# Substitutions in a helical minibinder against a secreted protein

The starting design was a 63-residue minibinder that laid its first two helices across a surface made mostly of loops on its target, a secreted protein. All structures here were predicted, and each effect on binding was a computed judgment of the modelled interface rather than a measurement.

Target sequence: MRLTSLILALLPLSVTAAPVSWSSVEGNWQVVSVAVKAQPGQTYIARDPLFMGARLAFRPDGITWLRGTSERSINPATDNCRSKPRLTAANGSQQDADFRFKYGFNVMCGKNAWGPAPGAVLSILADGNARLFWDGAQLSLRRIK

Starting design: SHKEEAREAFRRAVAAIGEYSEEEFERILERRRAYGRLLGEDEDEVERELEKARRLYREAKAR

Backbone model:
Amino acid sequence: MRLTSLILALLPLSVTAAPVSWSSVEGNWQVVSVAVKAQPGQTYIARDPLFMGARLAFRPDGITWLRGTSERSINPATDNCRSKPRLTAANGSQQDADFRFKYGFNVMCGKNAWGPAPGAVLSILADGNARLFWDGAQLSLRRIK
Amino acid sequence: SHKEEAREAFRRAVAAIGEYSEEEFERILERRRAYGRLLGEDEDEVERELEKARRLYREAKAR
Repeated sequence: MRLTSLILALLPLSVTAAPVSWSSVEGNWQVVSVAVKAQPGQTYIARDPLFMGARLAFRPDGITWLRGTSERSINPATDNCRSKPRLTAANGSQQDADFRFKYGFNVMCGKNAWGPAPGAVLSILADGNARLFWDGAQLSLRRIK
Repeated sequence: SHKEEAREAFRRAVAAIGEYSEEEFERILERRRAYGRLLGEDEDEVERELEKARRLYREAKAR
């Protein structure tokens, strides 16, 4: 009988969040769904018409809310990022049971967090879509173009 | 309906009205106004609702 126990020693692979470069998420994205958590101060609604269909441009030099954004309560001049964006790991504390982030990245705008407090968190899904926590809402993003 | 959802979200926010900074509170009011416009609510009724919320906020912040 061969030593089958040696084969089983390969079972555990530690899975850690690999660094995700900003360049890997650059492009145009569209909001295709909105989920919300009922809590004080969070007044967005499910399938919020202020977000649905809004577009984001992730660029090497910034982040811009595009076509459809002017129809929202979001102020494009304050919601855009005009500095080099960066992703930093948001391990552990980003497992929000309501939004089900497993591995997310804080979106930085230069030295500061992008978006209203506590900042935006981006998660890239296996199918190439994304989820963005932004101002207390979870936005489902699909890459366009 | 979105109208009912927006009203419920605003009632929930008003129930915790003392917890907000002025900046947070003003964003909440602006969102309520935006939904009123988007969803075709009576503008005067929405503004009265916002005025009542401002009064409650001032009372909650008074020492």

The binder's first helix followed the target from Pro40 to Ile45, and its loop residue Tyr20 met target Gly41. From the second helix, Arg27 and Arg31 formed salt bridges with target Asp135, while Tyr35 hydrogen bonded to target Asp48 and the Thr43 backbone. Binder Ala34 and Leu38 covered a nonpolar patch formed by target Pro49 and Leu50.

## Histidine 2 to glutamine, tyrosine 20 to phenylalanine, leucine 39 to phenylalanine

The first mutant combined histidine 2 to glutamine, tyrosine 20 to phenylalanine and leucine 39 to phenylalanine, and it far outperformed the starting design in silico. Gln2 stayed against target Ile45 and Pro49 and added a hydrogen bond to the Arg47 backbone. Phe20 lost the hydrogen bond to target Gly41 but rested against both Gly41 and Pro40. Phe39 grazed target Pro49, where leucine had made no lasting contact. No single substitution could be credited, and all three passed into the running best.

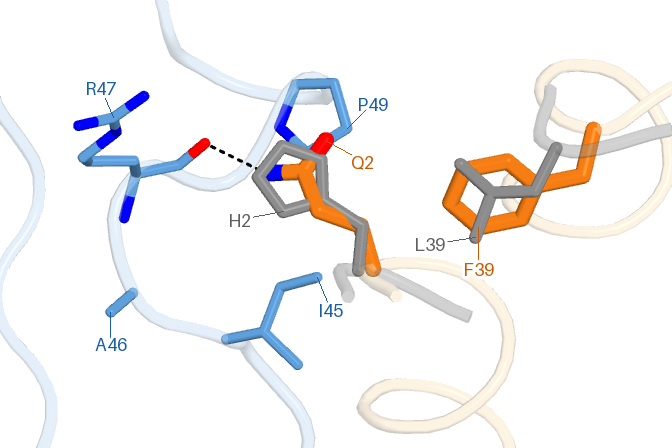
Histidine 2 to glutamine and leucine 39 to phenylalanine, with old side chains gray, new ones orange, and target Ile45, Ala46, Arg47 and Pro49 blue. These views use one predicted model apiece and draw its polar contacts as dashes; only those that persist from model to model count as bonds in the text.

## Tyrosine 35 to leucine

With tyrosine 35 to leucine, predicted binding was far weaker than for the running best. The mutant could not be placed reliably on the target. Leucine can supply neither of the tyrosine's hydrogen bonds, and leaving the carboxylate of target Asp48 without this partner was a plausible cause.

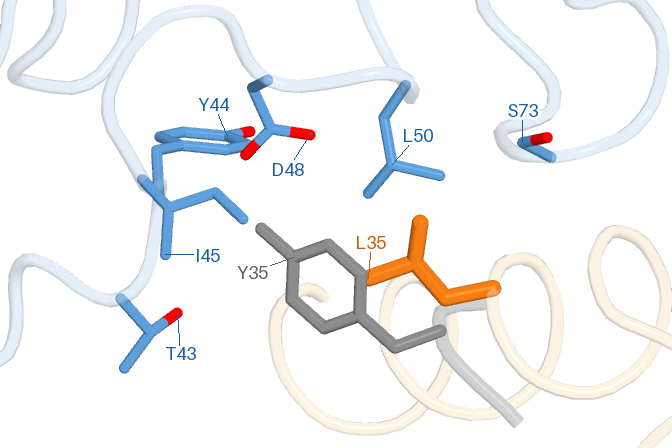
Tyrosine 35 to leucine, laid onto the earlier design's pose, near target Thr43, Asp48 and Leu50.

## Leucine 38 to isoleucine

Leucine 38 to isoleucine came out ahead in the prediction and was kept. In the running best, this second-helix leucine had reached only target Pro49, whereas isoleucine touched Leu50 too, suggesting that its branching fitted the patch better. Elsewhere, binder Gln2 traded its contact with target Pro49 for a hydrogen bond to the Ala46 backbone, and binder Ala34 left target Leu50.

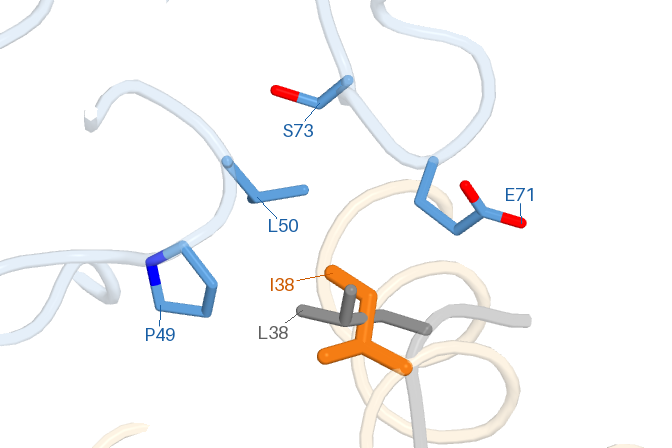
Leucine 38 to isoleucine beside target Pro49, Leu50, Glu71 and Ser73.

## Glutamine 2 to phenylalanine

Changing glutamine 2 to phenylalanine was expected to hurt, so glutamine stayed. The ring lay against target Ile45, Arg47 and Pro49, but could not reproduce the amide's hydrogen bonds to the target backbone at Ala46 and Arg47. Contacts gained by binder Arg31, Ala34 and Phe39 did not compensate. This exposed backbone apparently rewarded a polar partner more than extra nonpolar surface.

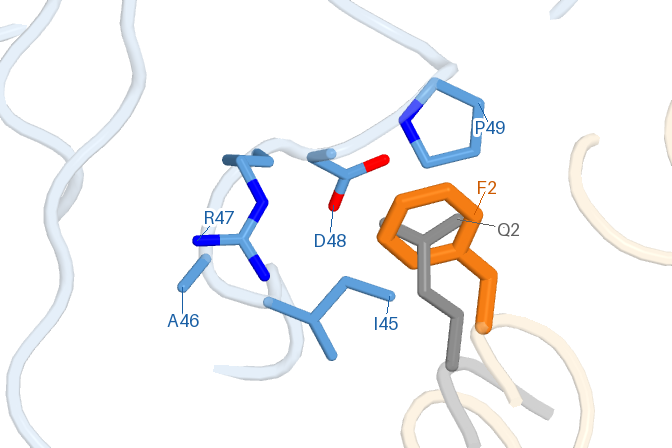
Glutamine 2 to phenylalanine along the target loop from Ile45 to Pro49.

## Alanine 13 to isoleucine

Alanine 13 to isoleucine, in the first helix, underperformed by a wide margin in silico and was dropped. Alanine had only brushed target Pro40 and Thr43, while isoleucine pressed against Gly41 and Thr43. Although binder Arg31 gained contacts, binder Ala16 and Phe20 lost target Pro40, and binder Arg12 lost target Ala38. The bulkier side chain probably wedged its neighbors away from the loop.

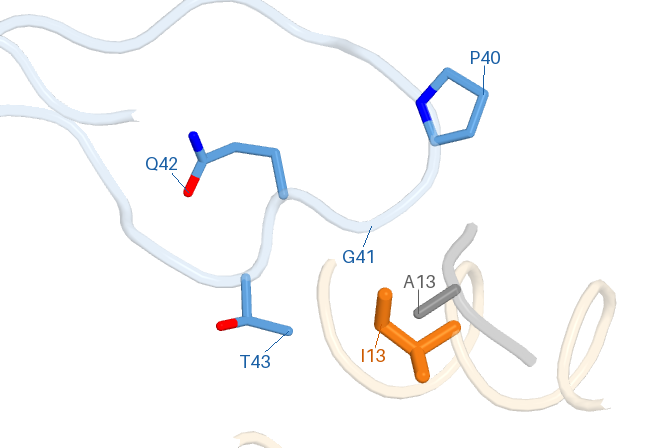
Alanine 13 to isoleucine facing target Pro40, Gly41, Gln42 and Thr43.

## Alanine 9 to lysine

Predicted binding was essentially unchanged by alanine 9 to lysine, and the running best stood. Lysine kept alanine's contact with target Thr43 and reached the Tyr44 backbone with a hydrogen bond. Binder Glu5 and Arg31 also gained bonds to the target backbone, but binder Arg12 and Ala16 lost their contacts with target Ala38 and Pro40. The gains and losses may have cancelled.

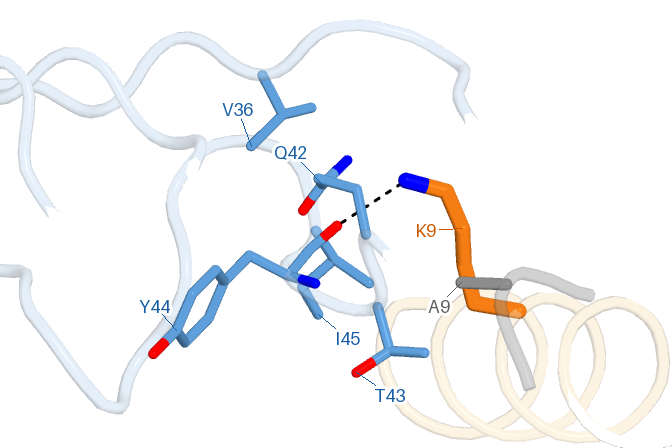
Alanine 9 to lysine near target Gln42, Thr43, Tyr44 and Ile45.

## Tyrosine 35 to histidine

Tyrosine 35 to histidine outperformed the running best in silico and was carried forward. Histidine gave up the bond to the target's Thr43 backbone, but still hydrogen bonded to Asp48 and lay against Asp48 and Leu50. Binder Ile28 and Arg31 now reached target Gly41, and binder Ala34 regained target Leu50, while Gln2, Arg12 and Ala16 in the first helix shed some contacts. A smaller ring may have let the second helix settle closer while still satisfying the aspartate.

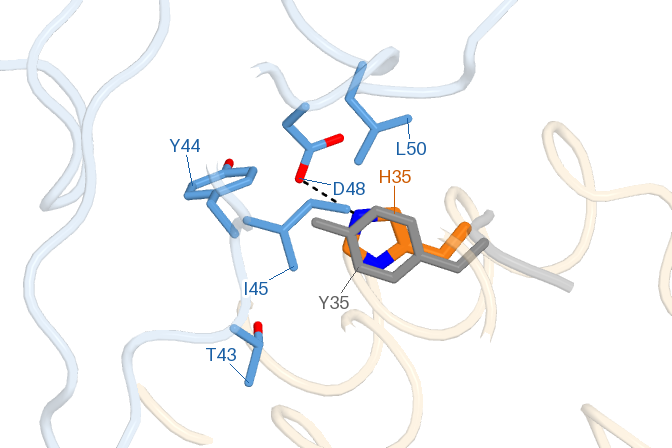
Tyrosine 35 to histidine among target Thr43, Tyr44, Asp48 and Leu50.

## Arginine 27 to tyrosine, arginine 37 to glutamine, phenylalanine 39 to threonine

Together, arginine 27 to tyrosine, arginine 37 to glutamine and phenylalanine 39 to threonine fell far behind in the prediction, and none was kept. No trustworthy arrangement of the complex emerged. In the running best, Arg27 had formed salt bridges with target Asp79 and Asp135 and leaned on Pro116. Binder Arg37 had skimmed target Glu71, and binder Phe39 had covered target Pro49. Losing the salt bridges was an obvious suspect, but this mutant could not separate the three effects.

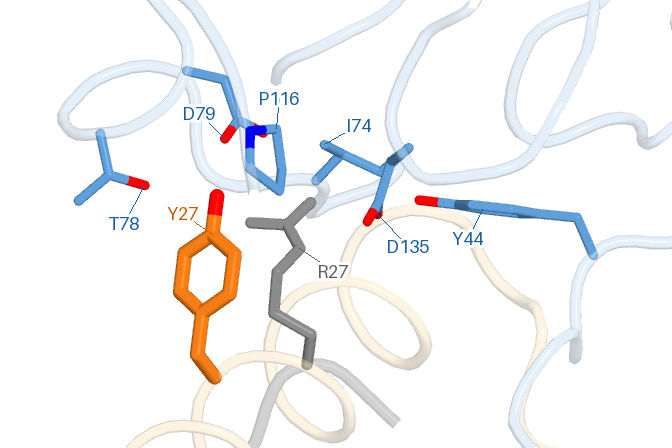
Arginine 27 to tyrosine, laid onto the earlier design's pose, near target Asp79, Pro116 and Asp135.

## Arginine 37 to methionine

On its own, arginine 37 to methionine made predicted binding much weaker and was discarded. The complex lost any dependable placement, although this second-helix arginine had made only glancing contact with target Glu71. The contacts did not explain so large an effect. Since methionine is long but uncharged, a loss of electrostatic attraction was one possibility.

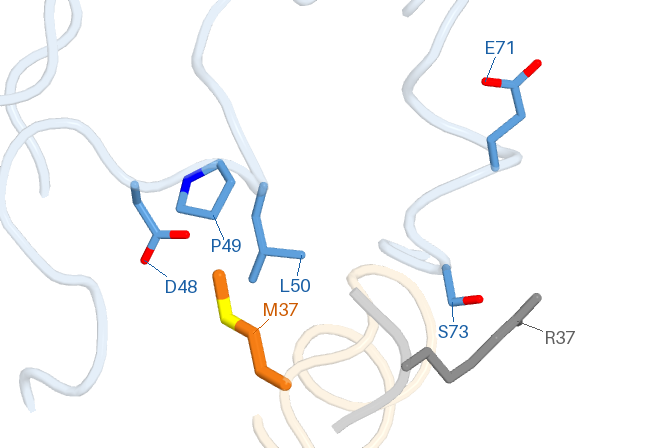
Arginine 37 to methionine, laid onto the earlier design's pose, with target Leu50, Glu71 and Ser73.

## Phenylalanine 10 to leucine

Phenylalanine 10 to leucine was expected to hurt greatly, and phenylalanine remained. The ring had scarcely reached target Thr43, and leucine made no persistent target contact. Yet the binder shifted on the target, and its Ala34 lost target Leu50. Phe10 may therefore have worked indirectly, bracing the helices from within the binder.

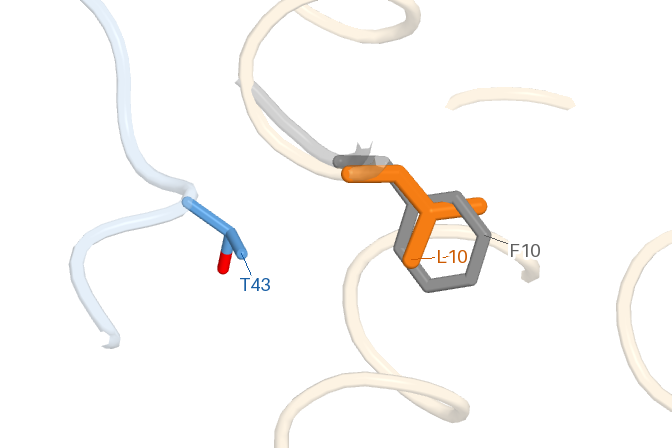
Phenylalanine 10 to leucine near target Thr43.

## Histidine 35 to phenylalanine

The histidine 35 to phenylalanine mutant trailed the running best by a long way in the prediction and was set aside. Phenylalanine lost the hydrogen bond and all contact with target Asp48, and only grazed Leu50. Binder Ala34 also came away from that leucine. A ring alone was evidently insufficient: tyrosine and histidine could both hydrogen bond to the aspartate, whereas leucine and phenylalanine could not.

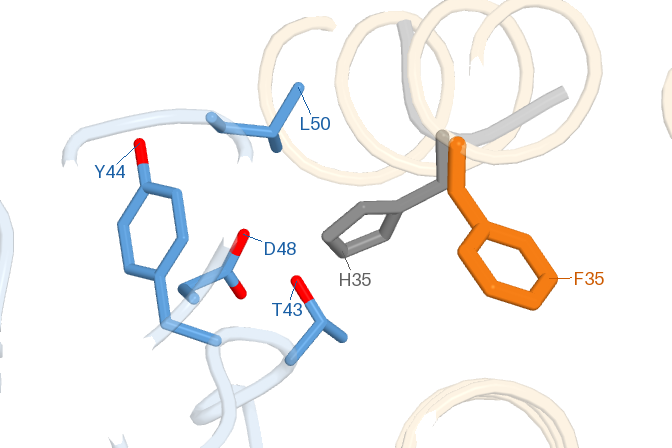
Histidine 35 to phenylalanine beside target Thr43, Tyr44, Asp48 and Leu50.

## Phenylalanine 39 to tryptophan

Phenylalanine 39 to tryptophan came out about level in silico and was not adopted. Either ring rested on target Pro49 from the second helix. The larger one found no additional partner, which suggested spare room here but little to gain by filling it.

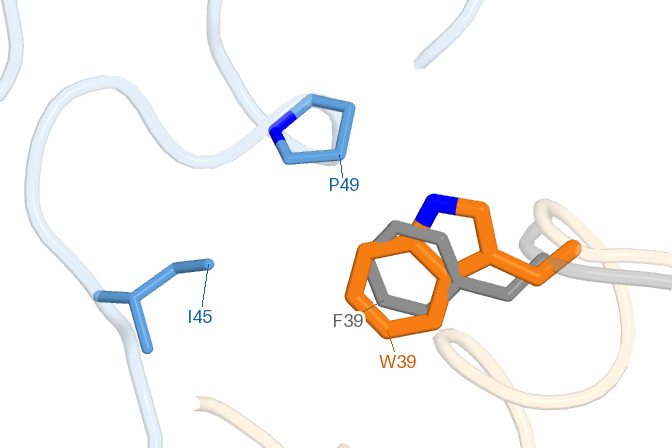
Phenylalanine 39 to tryptophan with target Ile45 and Pro49.

## Arginine 37 to glutamate

Arginine 37 to glutamate underperformed heavily in silico, leaving the running best intact. As with methionine, there was no reliable bound arrangement. Glutamate might have repelled target Glu71, which arginine had lightly touched, but repulsion could not account for the neutral methionine. Both results fitted a need for something arginine supplied, perhaps positive charge or support for the binder's own fold.

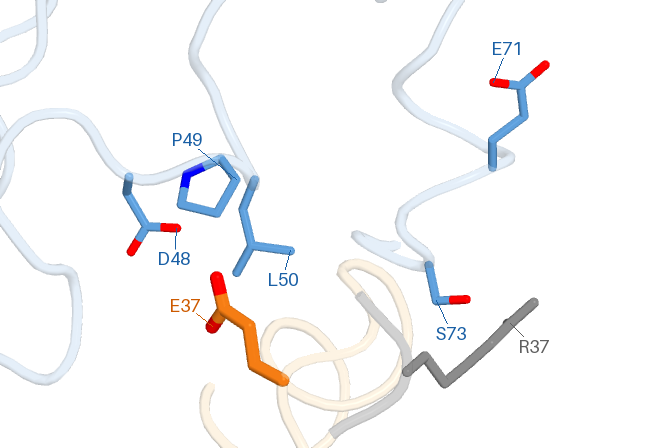
Arginine 37 to glutamate, laid onto the earlier design's pose, with target Asp48, Glu71 and Ser73.

## Arginine 27 to tyrosine, arginine 31 to valine, isoleucine 38 to leucine

A mutant carrying arginine 27 to tyrosine, arginine 31 to valine and isoleucine 38 to leucine had far weaker predicted binding and went no further. Its position on the target was uncertain. Arg31 had hydrogen bonded to target Thr43, Tyr44 and the Gly41 backbone, and both arginines had paired with target Asp135. Binder Ile38 had touched target Pro49, Leu50 and Arg72. Dismantling the polar network probably mattered, though the cost could not be assigned to any one substitution.

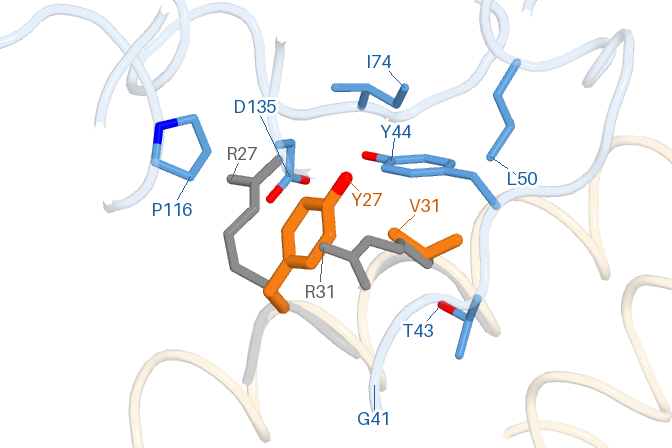
Arginine 27 to tyrosine and arginine 31 to valine, laid onto the earlier design's pose, near target Gly41, Thr43, Tyr44 and Asp135.

## Alanine 9 to glutamate

Alanine 9 to glutamate came out behind in the prediction and was not retained. Both side chains sat against target Thr43, so the contacts offered no explanation. Because the long lysine had been tolerated in an earlier running best, negative charge seemed a likelier problem than size.

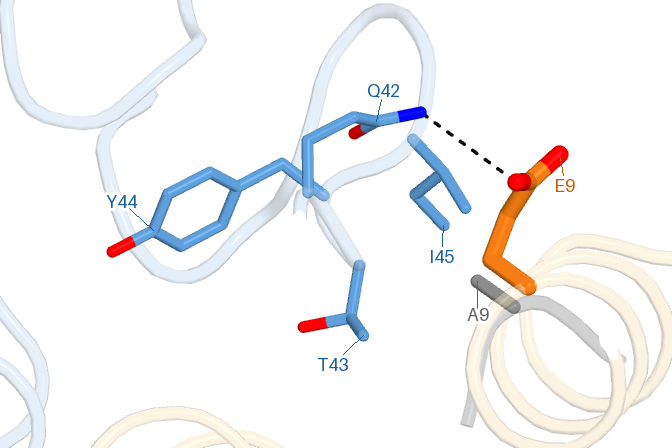
Alanine 9 to glutamate alongside target Gln42, Thr43, Tyr44 and Ile45.

## Glutamate 23 to histidine

Glutamate 23 to histidine was expected neither to help nor to hurt, and glutamate stayed. It had just brushed target Ala117 from the second helix, while histidine held no consistent target contact. Binder Ala16 regained target Pro40 without evident benefit. Position 23 appeared peripheral.

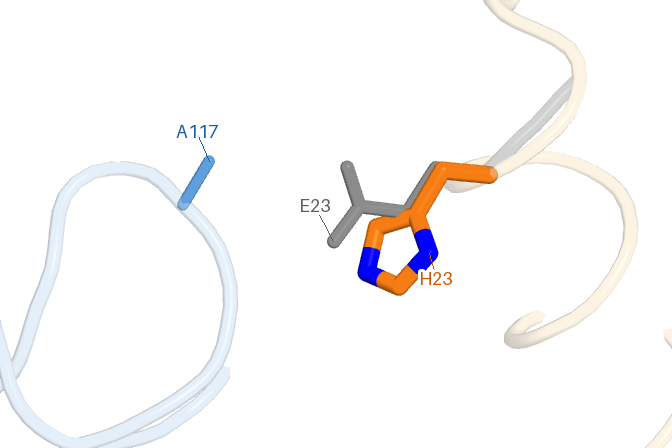
Glutamate 23 to histidine near target Ala117.

## The overall best design and what the target favors

The best design came from the tyrosine 35 to histidine mutant, which also carried Gln2, Phe20, Ile38 and Phe39. It far outperformed the starting design in silico, and its interface was predicted with confidence.

Final sequence: SQKEEAREAFRRAVAAIGEFSEEEFERILERRRAHGRIFGEDEDEVERELEKARRLYREAKAR

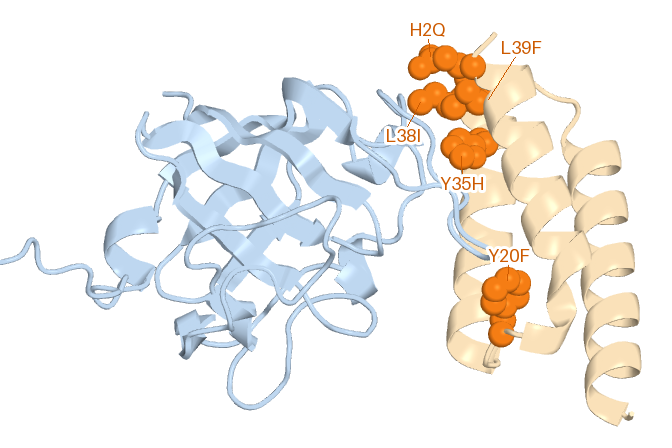
The whole final complex, with the target pale blue, the binder pale orange and side chains that differ from the start as orange spheres.

The predictions favored a polar center on the binder's second helix. Arg27 and Arg31 engaged the acidic surface around target Asp135, although they were only ever replaced in combinations. Position 35 called for a hydrogen-bonding partner for target Asp48, with histidine ahead of tyrosine. Around this center, the favored design placed Ala34, Ile38 and an aromatic residue 39 over the target's Pro49 and Leu50 patch, Phe20 against target Pro40 and Gly41, and the Gln2 amide at the target backbone.

The predictions also favored keeping residues that hardly touched the target: a small Ala13, an aromatic Phe10 and a positive Arg37. They argued against leucine or phenylalanine at binder position 35, phenylalanine at 2 and glutamate at 9. Extra bulk along the target's loops brought no predicted benefit in any single substitution, even when it added contacts.